# Mutating a minibinder against the ribosomal processing protease Prp

The target is Prp, a ribosomal processing cysteine protease from a Clostridiaceae bacterium. The site is a mostly helical surface, rich in alanines and larger hydrophobic residues, with some polar and charged groups among them.

Target sequence: MIEVRVSKWGGVCSLVVEGHAGAAPKGRDIVCAAASALVYALDGTLRAFGAVVEGGLSPGRAVIRCGDNDRVRTAFLVAAVGFAQLQASYPQFVRASFEGLSC

Starting binder, 93 residues: SSETVSVTNKLYLVKTTKDEDGNETEEKYEYPLTKEGLDEMGKKYEELLDDEDAEVSVVLTAKATDEDGNTITATATLDPDGNATTTAEEESS

Predicted starting complex, target first:
Amino acid sequence: MIEVRVSKWGGVCSLVVEGHAGAAPKGRDIVCAAASALVYALDGTLRAFGAVVEGGLSPGRAVIRCGDNDRVRTAFLVAAVGFAQLQASYPQFVRASFEGLSC
Amino acid sequence: SSETVSVTNKLYLVKTTKDEDGNETEEKYEYPLTKEGLDEMGKKYEELLDDEDAEVSVVLTAKATDEDGNTITATATLDPDGNATTTAEEESS
């Protein structure tokens, strides 16, 4: 199970992704690959904005935190939509929750 | 302000193969981020990985367009070694 939390709290946007889908053997798990791609797309977008990005990306756990503004909120919304689509496609492997993002 | 954003996510499998002359060729297979798309992508991924002479990357392109026509396009490429390359582009219209 991949667990995803996308939130906005106290002027900070956060993404936390933990776990593994288990849809296929490691290295052949397209659900894990898609989740990883969404995480890295968010990280790259924030860095292209010149934003200060905090957290860490490691196997089985990703944390991205960034100070809230219009561009940052949009980037996190894009990630949230992607994870919502992934959850809708594979509810047995992906669980996502969204707090404080009301776009 | 009102925040209406149109989001499109696309996934790709990119197979890179060297031919007999040493030239690299690239084949792209595009999938929507849906159950049907990911199911087909997963089947294709297994097929492409059976080619020992090929390298297969997973790519996501995410595009967001706001009501004013401003766009953000982000691309993440995951190579077979687990390394990621990212690009992002912002454009106003």
């Amino acid at each position: 199970m991949i667990e995803v939390r996308v939130s906005k709290w106290g002027g900070v946007c956060s993404l936390v992704v933990e776990g593994h889908a288990g849809a296929a053997p490691k290295g052949r798990d397209i659900v894990c690959a898609a989740a990883s791609a969404l995480v890295y797309a968010l990280d790259g977008t924030l860095r292209a904005f010149g934003a200060v990005v905090e957290g860490g990306l490691s196997p089985g756990r990703a944390v991205i935190r960034c100070g809230d503004n219009d561009r940052v909120r949009t980037a996190f919304l894009v990630a949230a939509v992607g994870f919502a689509q992934l959850q809708a496609s594979y509810p047995q492997f992906v669980r996502a929750s969204f707090e404080g993002l009301s776009c | 302000s009102s925040e209406t954003v149109s989001v499109t996510n696309k996934l790709y499998l990119v197979k890179t193969t060297k031919d007999e002359d040493g030239n690299e060729t690239e084949e792209k297979y595009e999938y929507p981020l849906t159950k049907e798309g990911l199911d087909e992508m997963g089947k294709k991924y297994e097929e492409l990985l059976d080619d020992e002479d090929a390298e297969v990357s997973v790519v996501l392109t995410a595009k967001a367009t706001d009501e004013d026509g401003n766009t953000i396009t982000a691309t993440a490429t995951l190579d077979p070694d687990g390394n990621a390359t990212t690009t992002a582009e912002e454009e106003s219209s």

All structures and binding changes here are computed by a predictive model, not measured. Each mutant is built on and compared with the template, meaning the best design so far, and its mutations carry forward only where stated.

## 1. K35L and L78F

K35L with L78F probably impairs binding severely. The model cannot place the binder reliably, so there are no new contacts to inspect. In the template, binder Lys35 meets target Ser89, while binder Leu78 lies against target Ala33, Ser36, Ala37 and Tyr40, where a rigid ring may not fit.

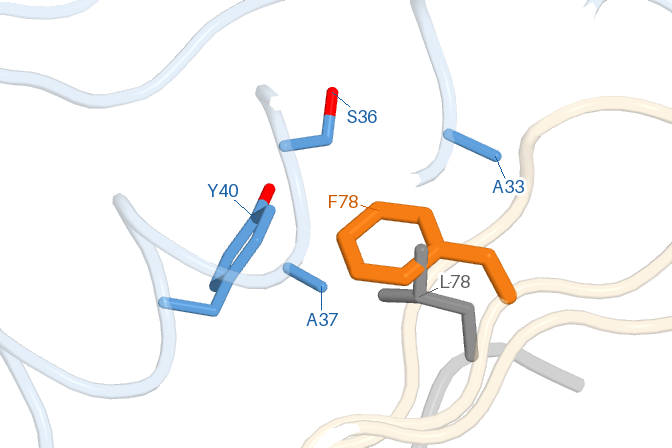
L78F, with the old side chain in gray, the new one in orange, and target Ala33, Ser36, Ala37 and Tyr40 in blue. Each close-up shows one of several predicted models, with close polar atoms joined by dashes; some don't hold up in repeat predictions, and the text doesn't count them.

## 2. L60E and E90G

Scoring L60E with E90G suggests poorer binding. Binder Glu60 inherits leucine's contacts with target Ala37 and Leu38 and adds Ala41, but a carboxylate is presumably costly among these nonpolar groups. Binder Gly90 gives up both the salt bridge to target Arg71 and contact with target Phe49.

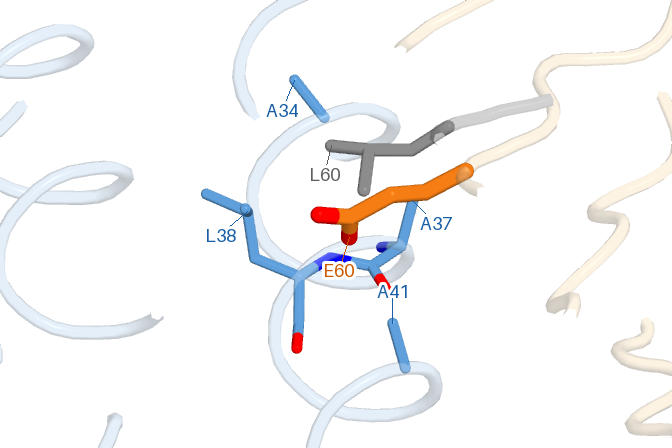
L60E beside target Ala34, Ala37, Leu38 and Ala41.

## 3. K35Q and L38F

The change is K35Q plus L38F, and the predicted hold on the target is looser. Binder Gln35 keeps the backbone hydrogen bond to target Ser89, while binder Phe38 rests on target Gln85 and Leu86 instead of Tyr90. Binder Asn9 loses its hydrogen bond to target Gln85, so the rearrangement may cost more than it gains.

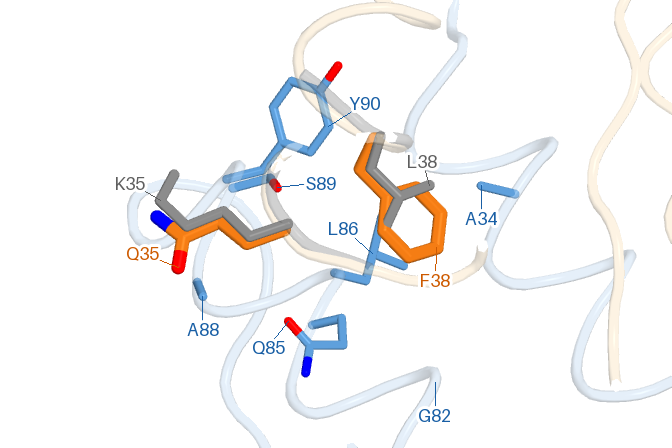
L38F and K35Q near target Gln85, Leu86, Ser89 and Tyr90, with the old binder overlaid on the new pose.

## 4. L38F and D39G

When L38F and D39G enter the template, predicted binding holds steady. The binder shifts, and its Phe38 reaches target Ala34, Gln85 and Leu86. Binder Gly39 trades aspartate's hydrogen bonding with target Tyr90 for a backbone bond to target Ser89. Gains and losses appear to cancel.

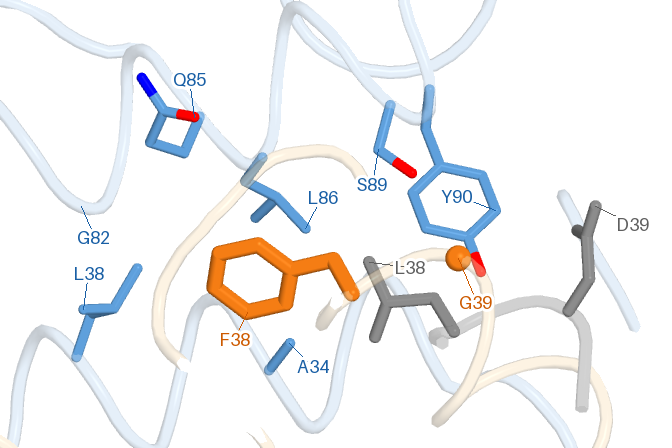
L38F and D39G near target Ala34, Gln85, Leu86, Ser89 and Tyr90.

## 5. K35R and A64M

In the modelled complex, the K35R/A64M mutant binds much less favorably than the template. Binder Arg35 preserves lysine's contacts with target Ser89. Binder Met64 presses on target Thr74 and Val78, where alanine only grazed the valine. The added bulk may prop the surfaces apart, though neither mutation is tested alone.

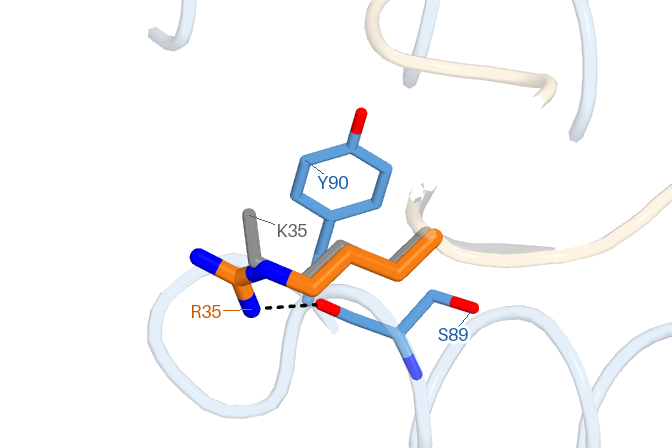
K35R beside target Ser89 and Tyr90.

## 6. M41P and L60F

Relative to the template, M41P with L60F is predicted to strongly disfavor complex formation. No dependable pose emerges. Binder Met41 originally touches target Ile30, and binder Leu60 covers target Ala37 and Leu38. Proline lacks the amide hydrogen that helices rely on, so it may distort the binder's helix.

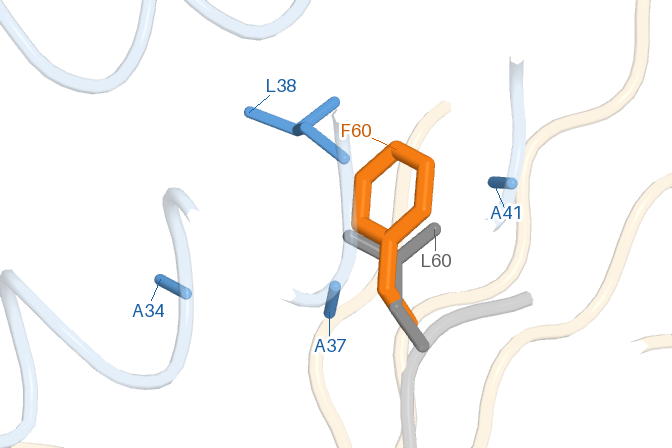
L60F beside target Ala34, Ala37, Leu38 and Ala41.

## 7. E46I and I72N

E46I with I72N is expected to impair binding badly, and the model finds no convincing arrangement. The mutations remove the charge that pairs binder Glu46 with target Arg28, and the hydrophobic side chain that binder Ile72 sets against target Phe49. Either loss could matter.

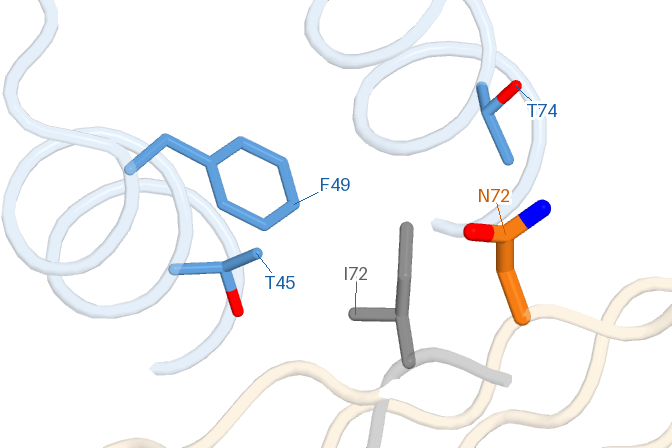
I72N beside target Thr45, Phe49 and Thr74.

## 8. L33K and G42A

Modelling L33K with G42A suggests poorer binding. Binder Ala42 makes fuller contact with target Ile30 than glycine does. However, binder Lys33 abandons leucine's seat on target Gly82 and Gln85 for a backbone hydrogen bond to target Ser89, perhaps because its charge resists burial.

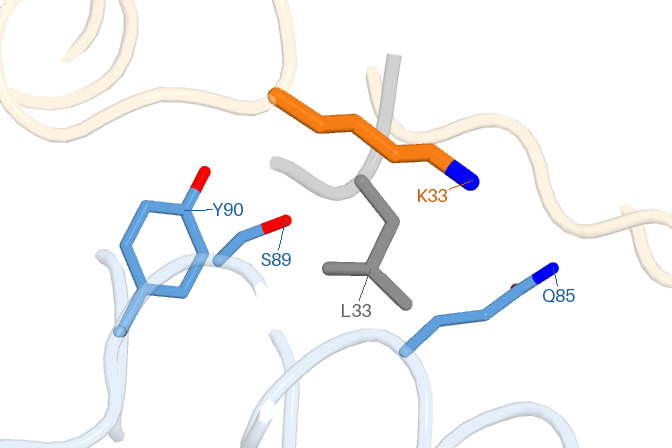
L33K near target Gln85, Ser89 and Tyr90, with the old binder overlaid on the new pose.

## 9. T34D and A76V

With T34D and A76V, the predicted hold is tighter, and this mutant becomes the template. Binder Asp34, like threonine, only brushes target Ser89. Binder Val76 keeps alanine's neighbors, target Ala37, Tyr40 and Ala41, and plausibly fills the space between them better. Binder Leu38 and Thr86 also gain hydrogen bonds, to target Tyr90 and Tyr40 respectively. Either mutation could be responsible.

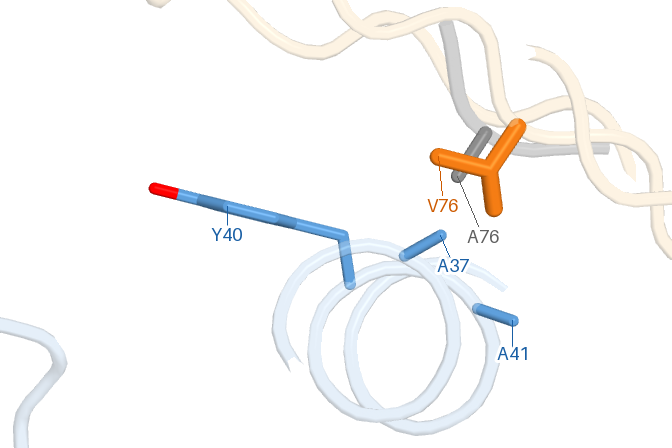
A76V beside target Ala37, Tyr40 and Ala41.

## 10. L33I and A74Q

When L33I and A74Q are introduced, predicted binding declines sharply. Binder Ile33 retains target Gln85 but loses Gly82, possibly because it branches closer to the backbone. Binder Gln74 meets target Gly44, putting a long polar group where alanine skimmed target Ala41 and Thr45.

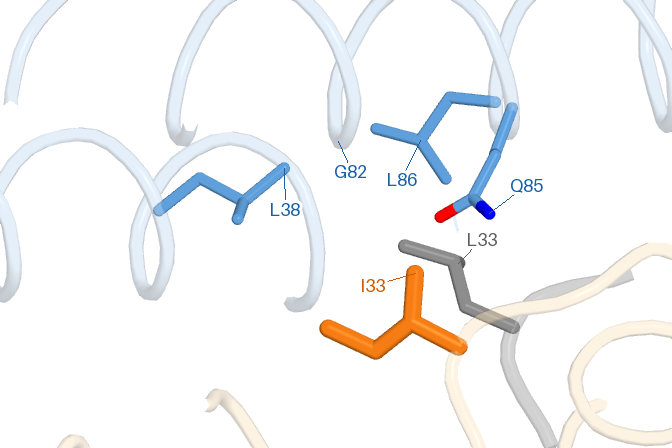
L33I beside target Leu38, Gly82, Gln85 and Leu86.

## 11. V7I and L78K

In simulations, the V7I/L78K mutant binds far less favorably than the template. Binder Ile7 adds target Leu77 to its contacts with Val78 and Val81. Binder Lys78 hydrogen-bonds to target Ser36 but no longer covers target Ala33, Ala37 and Tyr40, likely a poor exchange for hydrophobic burial.

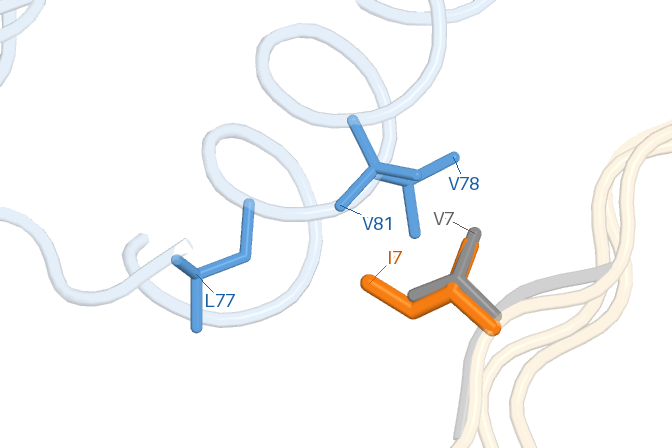
V7I beside target Leu77, Val78 and Val81.

## 12. N9A and I72D

N9A with I72D seems, in the model, to strongly disfavor complex formation, and the binder's placement becomes uncertain. Alanine cannot reproduce the hydrogen bond from binder Asn9 to target Gln85. Binder Ile72 lies on target Phe49 and Thr74 in the template, and as in mutant 7, a polar replacement may suit that patch poorly.

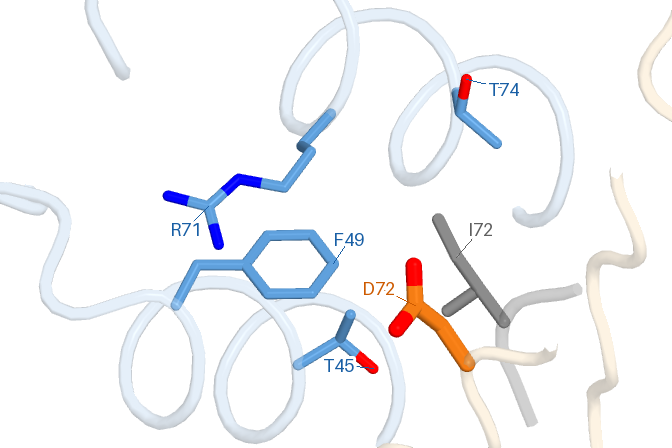
I72D beside target Thr45, Phe49, Arg71 and Thr74.

## 13. L33F and A88V

L33F with A88V is predicted to improve binding, and both mutations join the template. Binder Phe33 keeps target Gly82 and Gln85 and extends to target Leu38 and Leu86. Glycine's lack of a side chain may leave room for the flat ring. Binder Val88 adds target Ala48 to its Thr45 contact, so both mutations enlarge the nonpolar interface.

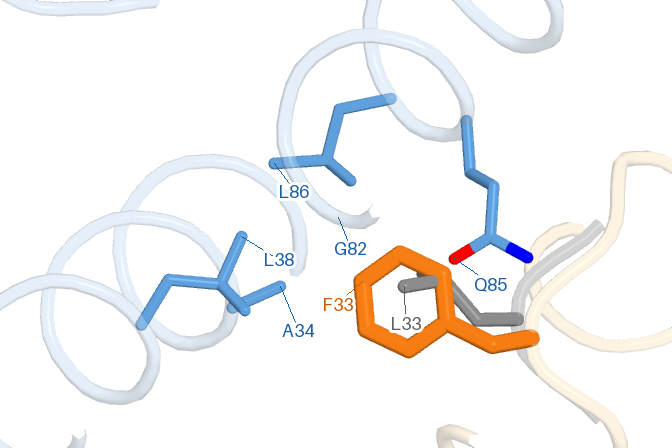
L33F beside target Ala34, Leu38, Gly82, Gln85 and Leu86.

## 14. L49G and E90W

The computed result for L49G with E90W suggests poorer binding. Binder Leu49 had rested against target Arg28, and binder Glu90 had paired with target Arg71. Neither replacement makes lasting contact, and glycine may also destabilize the binder's helix.

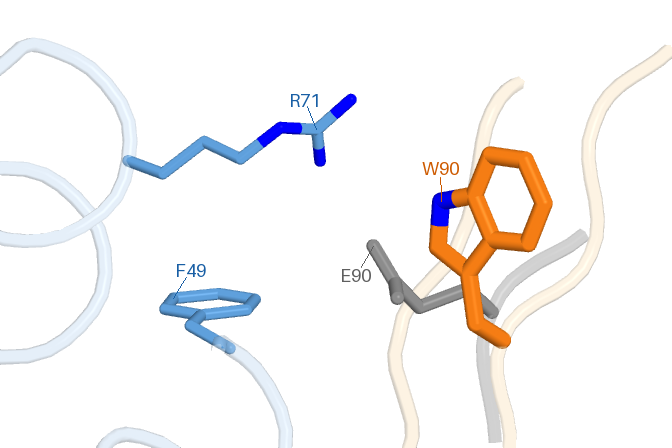
E90W beside target Phe49 and Arg71.

## 15. E40A and M41A

The change is E40A plus M41A, and the predicted hold is tighter, making this the new template. Binder position 40 has no stable target contact either way, and binder Ala41 only grazes target Ile30, which methionine had covered. Binder Leu11 now reaches target Ile30 and Ala34, and binder Phe33 also gains that alanine. Removing bulk may let these neighbors settle closer.

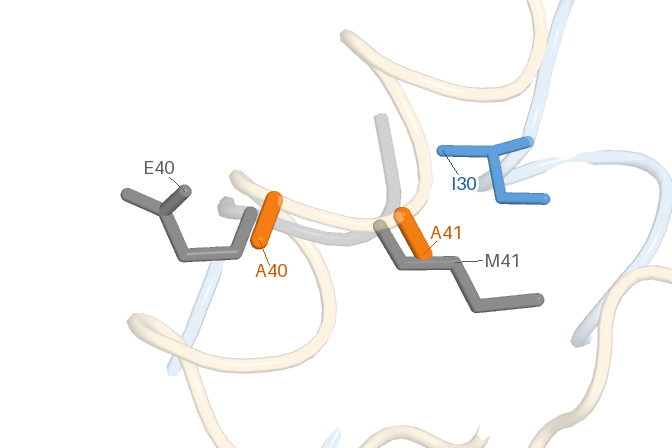
M41A and E40A with target Ile30.

## 16. L60F and A84F

When L60F and A84F go into the template, predicted binding stays about level. Binder Phe60 adds target Ala41 and binder Phe84 adds target Ser36, but binder Val58 and Leu78 lose target Ala33. The rings seem merely to redistribute contact. Tolerance of L60F here points toward proline as the problem in mutant 6, although the backgrounds differ.

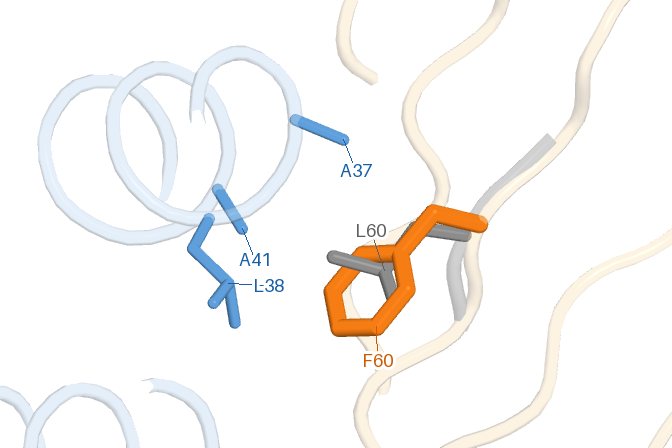
L60F beside target Ala37, Leu38 and Ala41.

## 17. L49M and A74P

In the modelled complex, the L49M/A74P mutant binds about as favorably as the template. Binder Met49 lies along target Arg28 as leucine does, a conservative swap. Binder Pro74 loses alanine's contact with target Ala41 and just skims target Thr45, perhaps offset by small packing gains elsewhere.

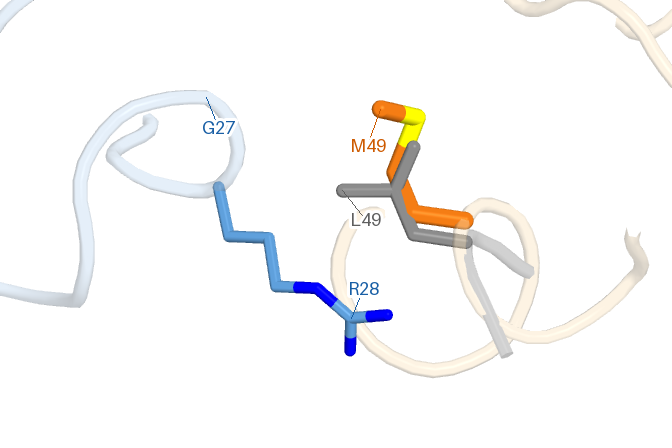
L49M beside target Gly27 and Arg28.

## 18. V58Y and E90W

Relative to the template, V58Y with E90W is expected to disfavor complex formation. Binder Tyr58 touches target Ile30 and Ala33 just as valine does, so its bulk finds no new partner. Binder Trp90 reaches target Ala48 but forfeits the salt bridge to target Arg71, a loss shared with mutants 2 and 14.

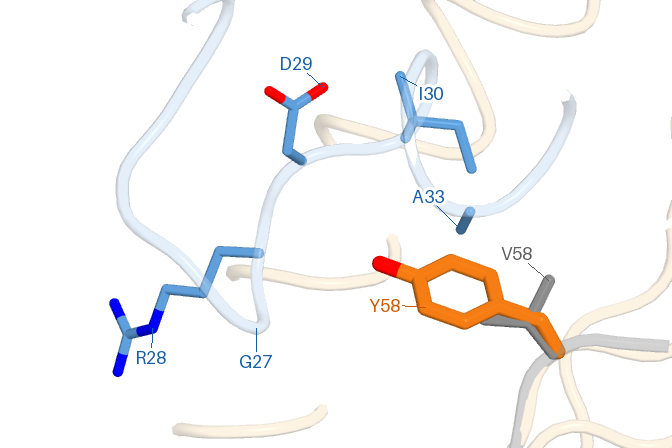
V58Y near target Arg28, Ile30 and Ala33.

## 19. L11I and F33H

L11I with F33H is predicted to impair binding greatly. Binder Ile11 keeps target Ile30 and Ala34. Binder His33 hydrogen-bonds to target Gln85 but loses target Ala34 and Leu38, suggesting that a smaller, more polar ring cannot replace phenylalanine's packing.

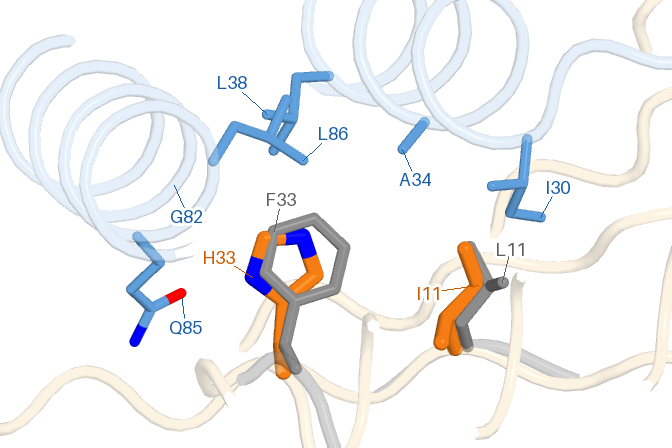
F33H and L11I near target Ile30, Ala34, Leu38, Gln85 and Leu86.

## The resulting design

The best design is mutant 15, which carries L33F, T34D, E40A, M41A, A76V and A88V. It is predicted to bind far better than the starting binder, with a confidently modelled interface.

Final sequence: SSETVSVTNKLYLVKTTKDEDGNETEEKYEYPFDKEGLDAAGKKYEELLDDEDAEVSVVLTAKATDEDGNTITATVTLDPDGNATTTVEEESS

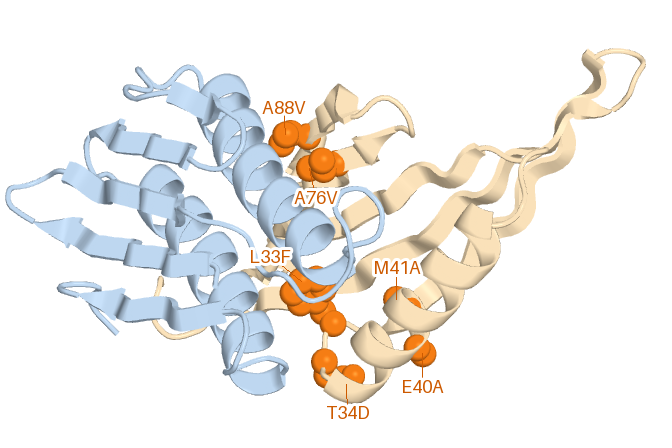
The final complex, with the target in pale blue, the binder in pale orange and the side chains that differ from the start as orange spheres.

## What this target wants from a binder

Since the mutations come in pairs, preferences at single positions are inferences. The predictions favor a closely fitted hydrophobic face. Binder Phe33 spans target Ala34, Leu38, Gly82, Gln85 and Leu86, while valines at binder positions 76 and 88 suit the target helix running through Ala37 and Ala48. Aliphatic side chains at binder positions 7, 11, 58, 60, 72 and 78 extend this face, with alanine favored at 40 and 41.

Polar anchors accompany that packing. Binder Asn9, Lys35 and Asp39 hydrogen-bond to target Gln85, Ser89 and Tyr90 respectively. Acidic binder residues 50 and 90 pair with target Arg28 and Arg71, and leucine or methionine at binder position 49 lies along target Arg28.

The predictions argue against polar or charged side chains at binder positions 33, 60, 72 and 78, proline at 41, and losing the acid at 90. Extra bulk alone is no remedy: mutants with large residues at binder positions 58, 60, 64, 78 or 84 at best match their template.